# Mutating a minibinder against a Tox-REase-7 protein

Target, a Tox-REase-7 domain-containing protein from Tsukamurella spumae: MWLAASDLNPVMHSRSGRAGKTLAQIQRNNAAGLEGANWLARNQYPGAIVDKAKFEIPGLGGRRVDILTQNLTAIEVKTGETAYASVRDQVAKDAILNQGAVQGVRSVEWVFMKSVFTGKGGPDQALINALNAAGIPWKVI

Starting minibinder, 91 residues: PLLEQERTYRVFERFVRRIMELKGGNPEAARRMLSSFDKMSPEEQREFIRGFLRAMRKHRGGDDDDDDDDDEARAAREERLRRRARRRRNQ

Computed backbone of the complex, before any changes:
């Protein structure tokens, strides 16, 4: 079970950490969400670049990818329920990257993980439609 | 409204084709994406185009449009919000 990287940043007031399932759990879950993406890269994609590869897309600006595999697949990792409205520009940028039009990226994939808080994860229907239209493979794990 | 929407769609189509051609992209892949777009409902098409327009506006506005929240960007955003709250409020 993985944690959402898209949960809110837990660093406010730091670390009163022991407040039960509110702040401390959010902080642990955000860290585990990043750790989930790191775990995925280490276990599935030896040699992948995590969290550091960035590409410029003409006309649309920059895009930093969560995982770039040795086969030049950019993998976006979303944790928890994800609405298309919150990621429209990411989908637009990844649609271009997925066409091989930018040096260094051959294709794109999106991976959705369930949130430990809710037990839920995955794209809403509008996001599914947009990813399918862009030809971007996706899965929920 | 319909004429403006048709114009936006034509700009989007030209943009996609040019990106595919300039970077050594695949014109067949561009046709596939446009074909898939044509099969969407009108509401889906508007939402899809809205993503491209948003990215283009952010880029032309000079905004940092990295998709995310690295820690530094998040901290900068929070600091800006704190400054605005202090300036604009009696509280």
């Amino acid at each position: 079970m993985w944690l959402a990287a898209s949960d809110l940043n837990p660093v406010m007031h730091s670390r009163s950490g022991r407040a039960g399932k509110t702040l401390a759990q959010i902080q642990r879950n955000n860290a585990a969400g990043l750790e989930g993406a790191n775990w995925l890269a280490r276990n599935q994609y030896p040699g992948a670049i995590v969290d550091k590869a960035k590409f410029e897309i003409p006309g649309l600006g920059g895009r930093r990818v969560d995982i770039l595999t040795q086969n030049l697949t950019a993998i976006e990792v979303k944790t928890g329920e994800t609405a298309y409205a919150s990621v429209r520009d990411q989908v637009a940028k990844d649609a271009i990257l997925n066409q091989g039009a930018v040096q260094g990226v051959r294709s794109v994939e999106w991976v959705f993980m369930k949130s430990v808080f809710t037990g839920k994860g995955g794209p809403d229907q509008a996001l599914i439609n947009a990813l399918n239209a862009a030809g971007i493979p996706w899965k929920v794990i | 409204p319909l004429l403006e929407q048709e114009r936006t769609y034509r700009v989007f189509e030209r943009f996609v084709r040019r990106i595919m051609e300039l970077k050594g992209g695949n014109p067949e892949a561009a046709r596939r994406m446009l074909s898939s777009f044509d099969k969407m409902s009108p509401e889906e098409q508007r939402e899809f185009i809205r993503g491209f327009l948003r990215a283009m506006r952010k880029h032309r506005g000079g905004d940092d449009d990295d998709d995310d929240d690295d820690d530094e960007a998040r901290a900068a955003r929070e600091e800006r919000l704190r400054r605005r709250a202090r300036r604009r409020r009696n509280q």

The site combined the target's P58–R64 loop and strand, a helical face from Y84 to Q99, and a patch around N129, A133 and A134. It offered hydrophobic side chains, including L60 and I96, alongside charged R63, R88, D89 and K93. The binder's third helix supplied most of the starting contacts. All structures and binding outcomes here were computed, not measured.

Each trial mutated the working design, meaning the best binder so far.

## Trial 1

Predicted binding fell after K23→N + F37→I + E47→D. Binder K23 had rested against target P58, E47 had touched target Y84 and formed a salt bridge with R88, and F37 had lacked a stable partner. Aspartate keeps glutamate's charge with less reach, but the variant could not be placed reliably, leaving the cause open.

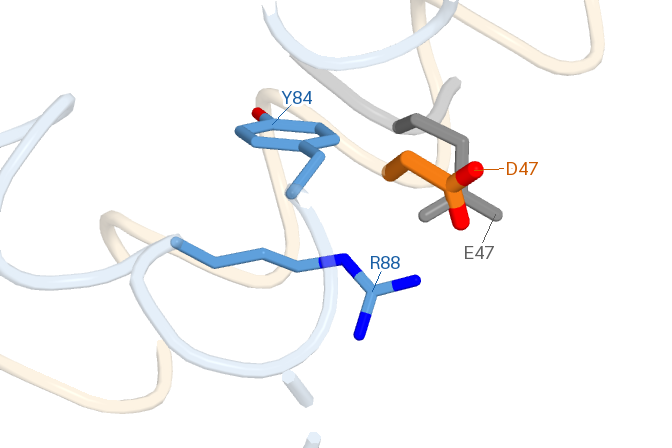
E47→D beside target Y84 and R88, with the old side chain gray, the new one orange and target residues blue. These views use one predicted model apiece and draw its polar contacts as dashes; only those that persist from model to model count as bonds in the text.

## Trial 2

The binder carrying E47→S + A55→V + D67→S underperformed the working design in predicted binding. The serines removed charges that had paired with target R88 and R63, while valine added a branch where A55 had met target L60. No dependable pose emerged, and either lost pairing or crowding could have contributed.

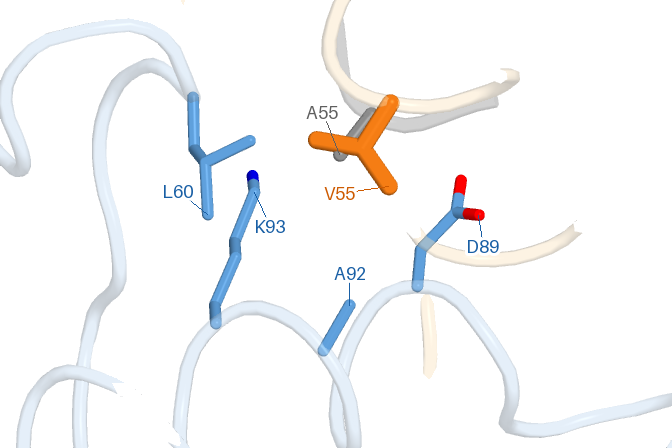
A55→V beside target L60, D89, A92 and K93.

## Trial 3

In silico, affinity declined sharply with G51→S + A55→Y. Binder G51 had grazed target R88, D89 and A92, one helical turn from A55 on target L60. Larger side chains may have kept the third helix from settling against the target, although no trustworthy pose confirmed this.

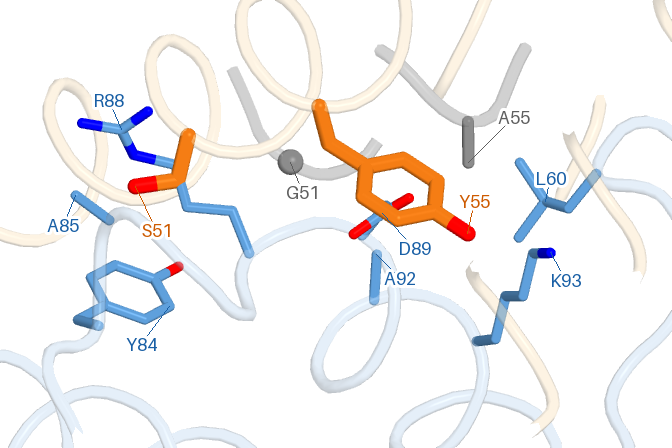
G51→S + A55→Y overlaid on the earlier pose, near target L60, R88, D89 and A92.

## Trial 4

The G51→A + D67→N variant was predicted to bind worse, and its placement was uncertain. Binder D67 had formed a salt bridge with target R63 and a hydrogen bond with Q90, despite lying near acidic E76. Losing that bridge, or adding a methyl at closely fitted position 51, may have hurt.

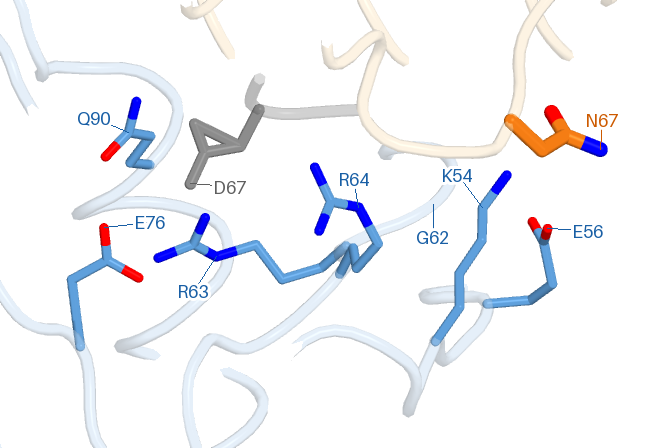
D67→N overlaid on the earlier pose, near target R63, E76 and Q90.

## Trial 5

Modelled binding weakened after I19→K + K23→W + A55→V. The original residues had contacted target I96, P58 and L60, respectively. A charge facing hydrophobic I96 was one plausible cost and added bulk another, but no reliable pose distinguished them.

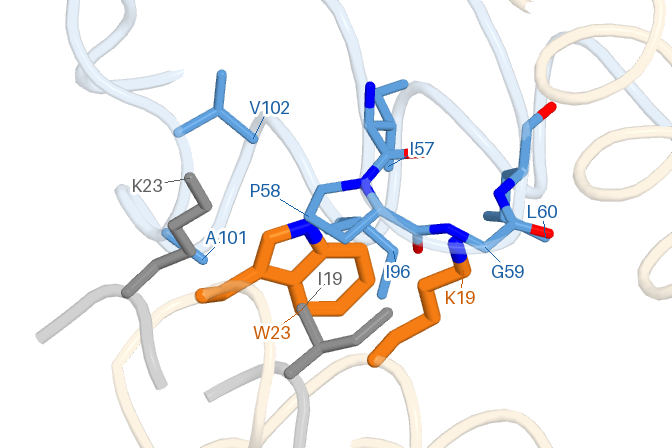
I19→K + K23→W overlaid on the earlier pose, near target P58, L60 and I96.

## Trial 6

With F48→D + R74→Q, the binder fell far short of the working design in predicted binding. Binder F48 had leaned on target A134, whereas R74 had no consistent contact. Replacing an aromatic ring with a carboxylate at a nonpolar patch seemed the likelier problem, though the new arrangement remained unresolved.

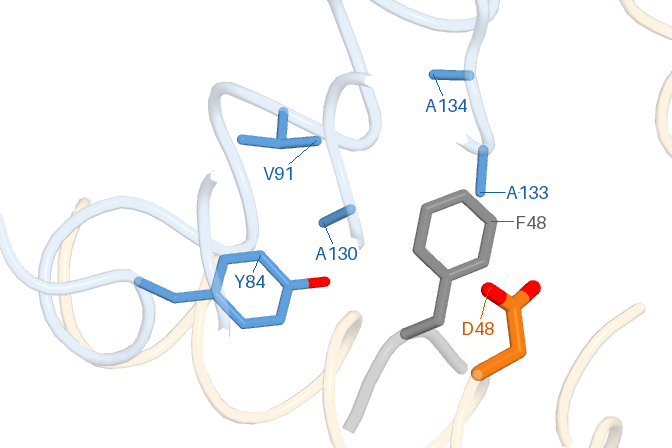
F48→D overlaid on the earlier pose, near target Y84, V91 and A134.

## Trial 7

Computed affinity dropped steeply with I19→G + E44→S + E47→K, and no convincing pose remained. Glycine removed the side chain touching target I96, serine shortened the hydrogen-bond partner of target N129, and lysine reversed the charge facing target R88. Any of these could have mattered.

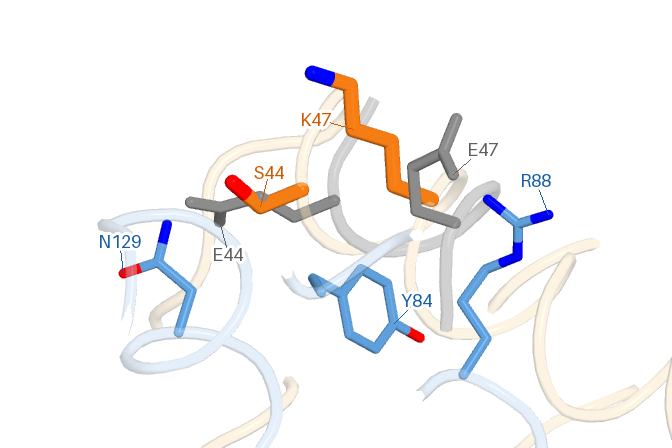
E44→S + E47→K beside target Y84, R88 and N129.

## Trial 8

The G25→L + S36→N + E47→D variant was predicted to bind far better and became the working design. Binder L25 reached target A101, where glycine had made no lasting contact. N36 hydrogen-bonded to the backbone of target A133, which serine had only brushed. D47 kept the contacts with target Y84 and R88, and binder A55 gained target K93.

Because E47→D also appeared in the weaker trial 1 variant, the new contacts at 25 and 36 were the likelier explanation, though neither was tested alone.

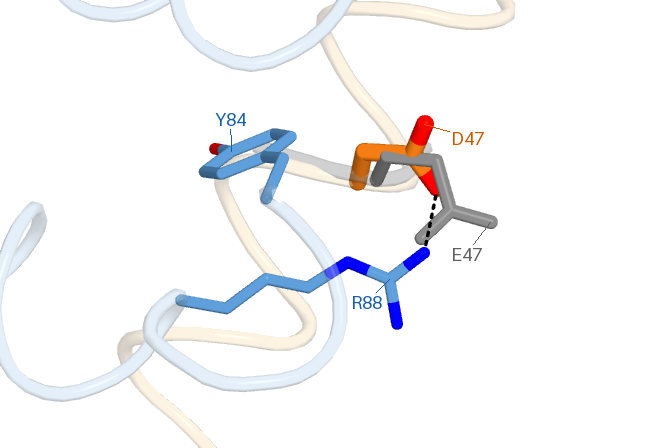
E47→D beside target Y84 and R88.

## Trial 9

Predicted binding was greatly reduced after F15→M + F48→K + D64→F. Binder F15 had skimmed target L60, F48 had sat against target A95, and D64 had no regular partner. The variant could not be confidently positioned. As in trial 6, a charge at 48 may have suited its nonpolar surroundings poorly.

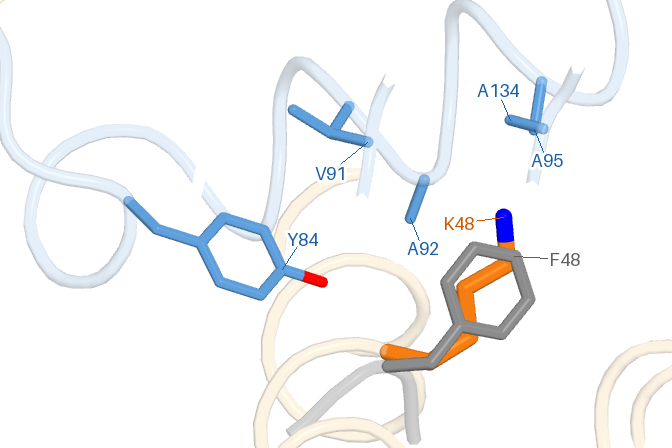
F48→K overlaid on the earlier pose, near target V91, A95 and A134.

## Trial 10

The binder carrying I19→H + R89→D roughly matched the working design in predicted binding and was not kept. Histidine gave up target I96 and only brushed P58 and G59, while binder position 89 stayed unengaged. The pose shifted and binder D66 picked up target R63, perhaps offsetting the lost hydrophobic contact.

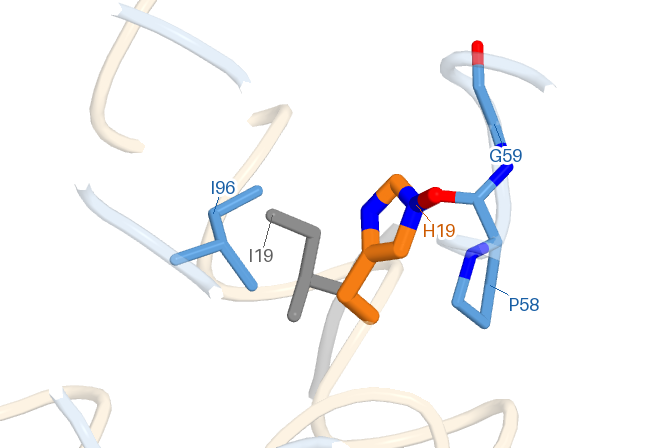
I19→H beside target P58, G59 and I96.

## Trial 11

In silico, affinity declined with A29→L + M56→I + D69→P. In a shifted pose, binder position 29 still grazed target Q99 and position 56 still met target L60. Proline lost D69's contact with target Q90, but also its unfavorable proximity to target D89. Lacking a backbone NH, it may have disturbed the binder's fourth helix.

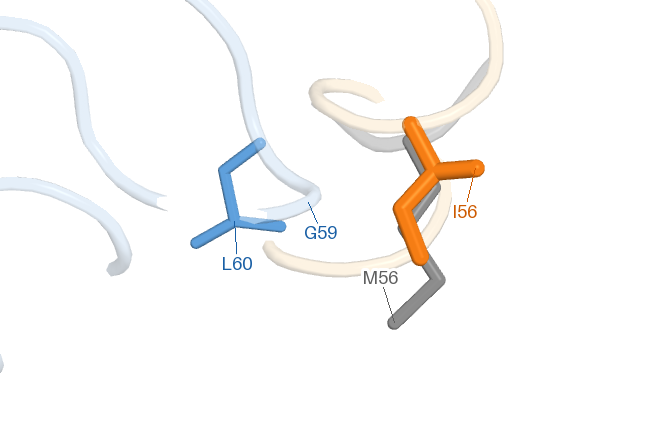
M56→I beside target G59 and L60.

## Trial 12

The M40→E + D67→P variant was predicted to bind far worse and had no well-defined pose. Binder M40 had covered target A133, and D67 had by then paired with target K54. Glutamate brought charge to a nonpolar contact, while proline removed a charge and constrained the backbone, both plausible costs.

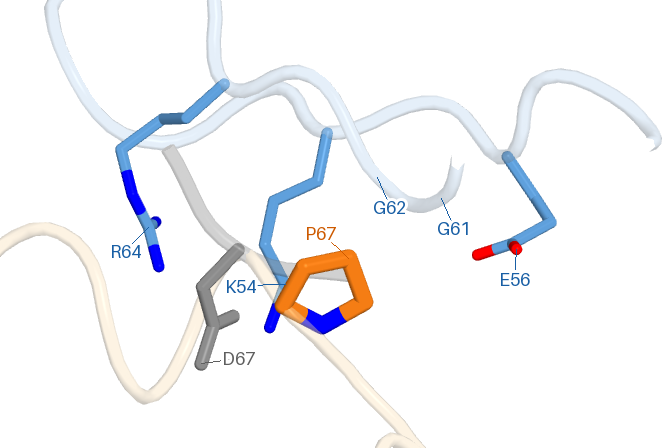
D67→P overlaid on the earlier pose, near target K54, E56 and R64.

## Trial 13

Modelled binding fell sharply after M33→R + D68→S + D69→E. Binder M33 had lain against target I96 and Q99, D68 against target R64, and D69 near target Q90 and D89. Arginine may have been a poor neighbor for I96, but without a credible pose the effects could not be separated.

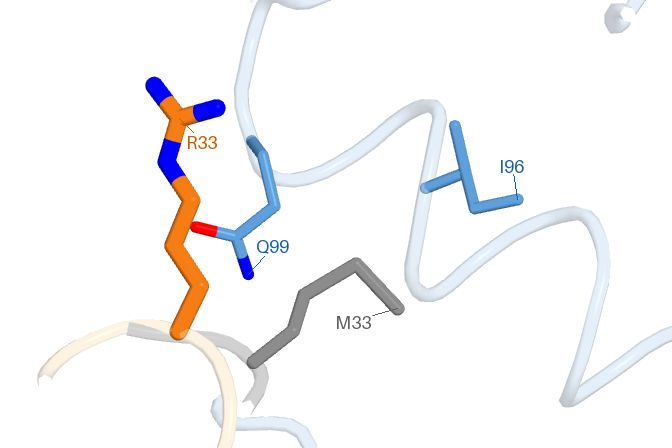
M33→R overlaid on the earlier pose, near target I96 and Q99.

## Trial 14

With R18→Y + I19→F + A55→V, the binder trailed far behind the working design in predicted binding, and its placement was unclear. Binder R18 had skimmed target G59, I19 had met target I96, and A55 had fitted against target L60 and K93. Every enlargement of A55 accompanied a decline, suggesting limited room, though other mutations were always present.

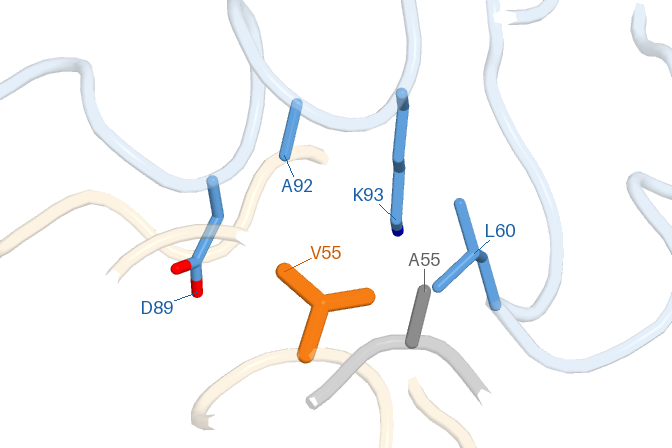
A55→V beside target L60, D89, A92 and K93.

## Trial 15

Computed affinity decreased with M33→I + M40→L. Binder I33 kept target Q99 but lost I96, while L40 retained target A133. As the pose shifted, binder F48 moved from target A95 to A134, and E44 and D67 gained packing against target N129 and R63. Methionine's longer, unbranched chain may have provided reach that hydrophobicity alone could not replace.

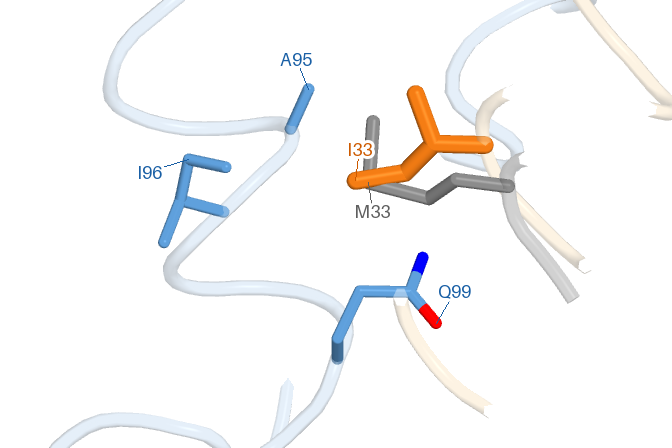
M33→I near target A95, I96 and Q99, with the old binder overlaid on the new pose.

## Trial 16

The G51→A + H59→A + N90→R variant was predicted to bind far worse and adopted a different pose. Binder H59 had spanned target G59, L60 and G61, but alanine reached only G59. Binder A51 pressed against target R88, and position 90 remained unengaged. Reduced strand coverage or the extra methyl at 51 may have displaced the helix.

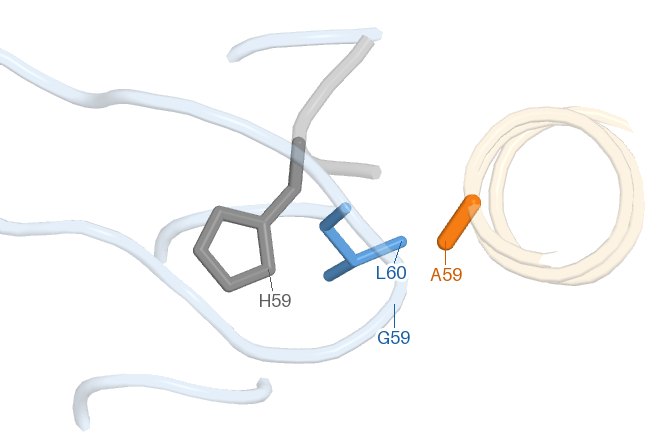
H59→A near target G59 and L60, with the old binder overlaid on the new pose.

## Trial 17

Predicted binding improved greatly after D47→N + D64→N, and both mutations were kept. Binder N47 stayed against target Y84 and exchanged the R88 salt bridge for a hydrogen bond. Binder position 64 had no stable contact before or after. In the shifted pose, binder I19 gained target L60 and L25 gained target I96, while F48 lost target A95.

Removing the charges may have allowed better hydrophobic packing, but the local contacts did not explain the gain, and neither mutation was isolated.

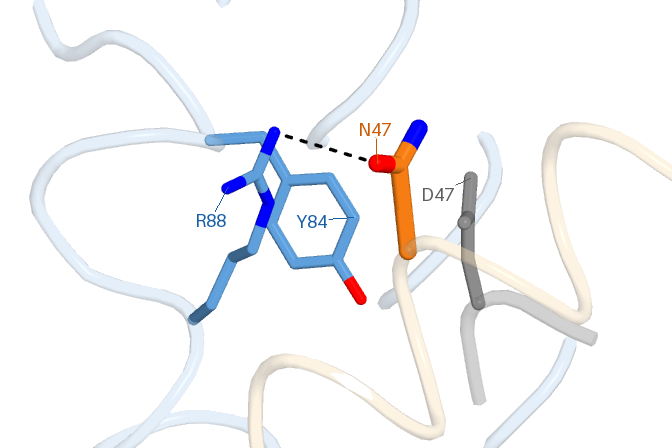
D47→N beside target Y84 and R88.

## The final design

The best design came from trial 17: PLLEQERTYRVFERFVRRIMELKGLNPEAARRMLSNFDKMSPEEQRNFIRGFLRAMRKHRGGDNDDDDDDDEARAAREERLRRRARRRRNQ

It carried G25→L + S36→N + E47→N + D64→N relative to the start, with far better predicted binding and a confidently modelled interface.

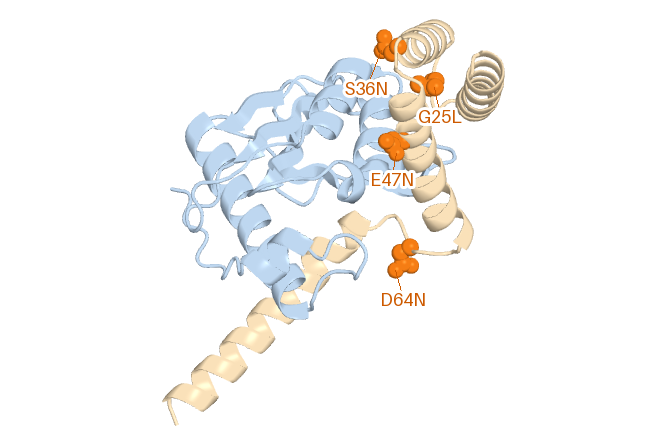
The final complex, with the target pale blue, the binder pale orange and side chains differing from the start as orange spheres.

## What this target wants from a binder

The predictions favored hydrophobic coverage of target L60 and I96. Binder I19 and F52 touched both, A55 and M56 met L60, and L25 and M33 met I96. Binder H59 covered target G59–G61, and M40 covered target A133. F52 was never varied, and histidine at 19 appeared tolerable.

Around that core, the favored design placed neutral, polar N47 against target Y84 and R88, with hydrogen bonds from binder R32 to target Q99 and from E44 to target N129. Basic binder R54 and K58 paired with target D89, while acidic binder D68 and D69 paired with target R63 and R64.

The predictions disfavored variants that enlarged binder G51 or A55, trimmed H59, put charges at 33, 40 or 48, or introduced proline at 67 or 69. All of these came with other mutations, so each remained an inferred risk.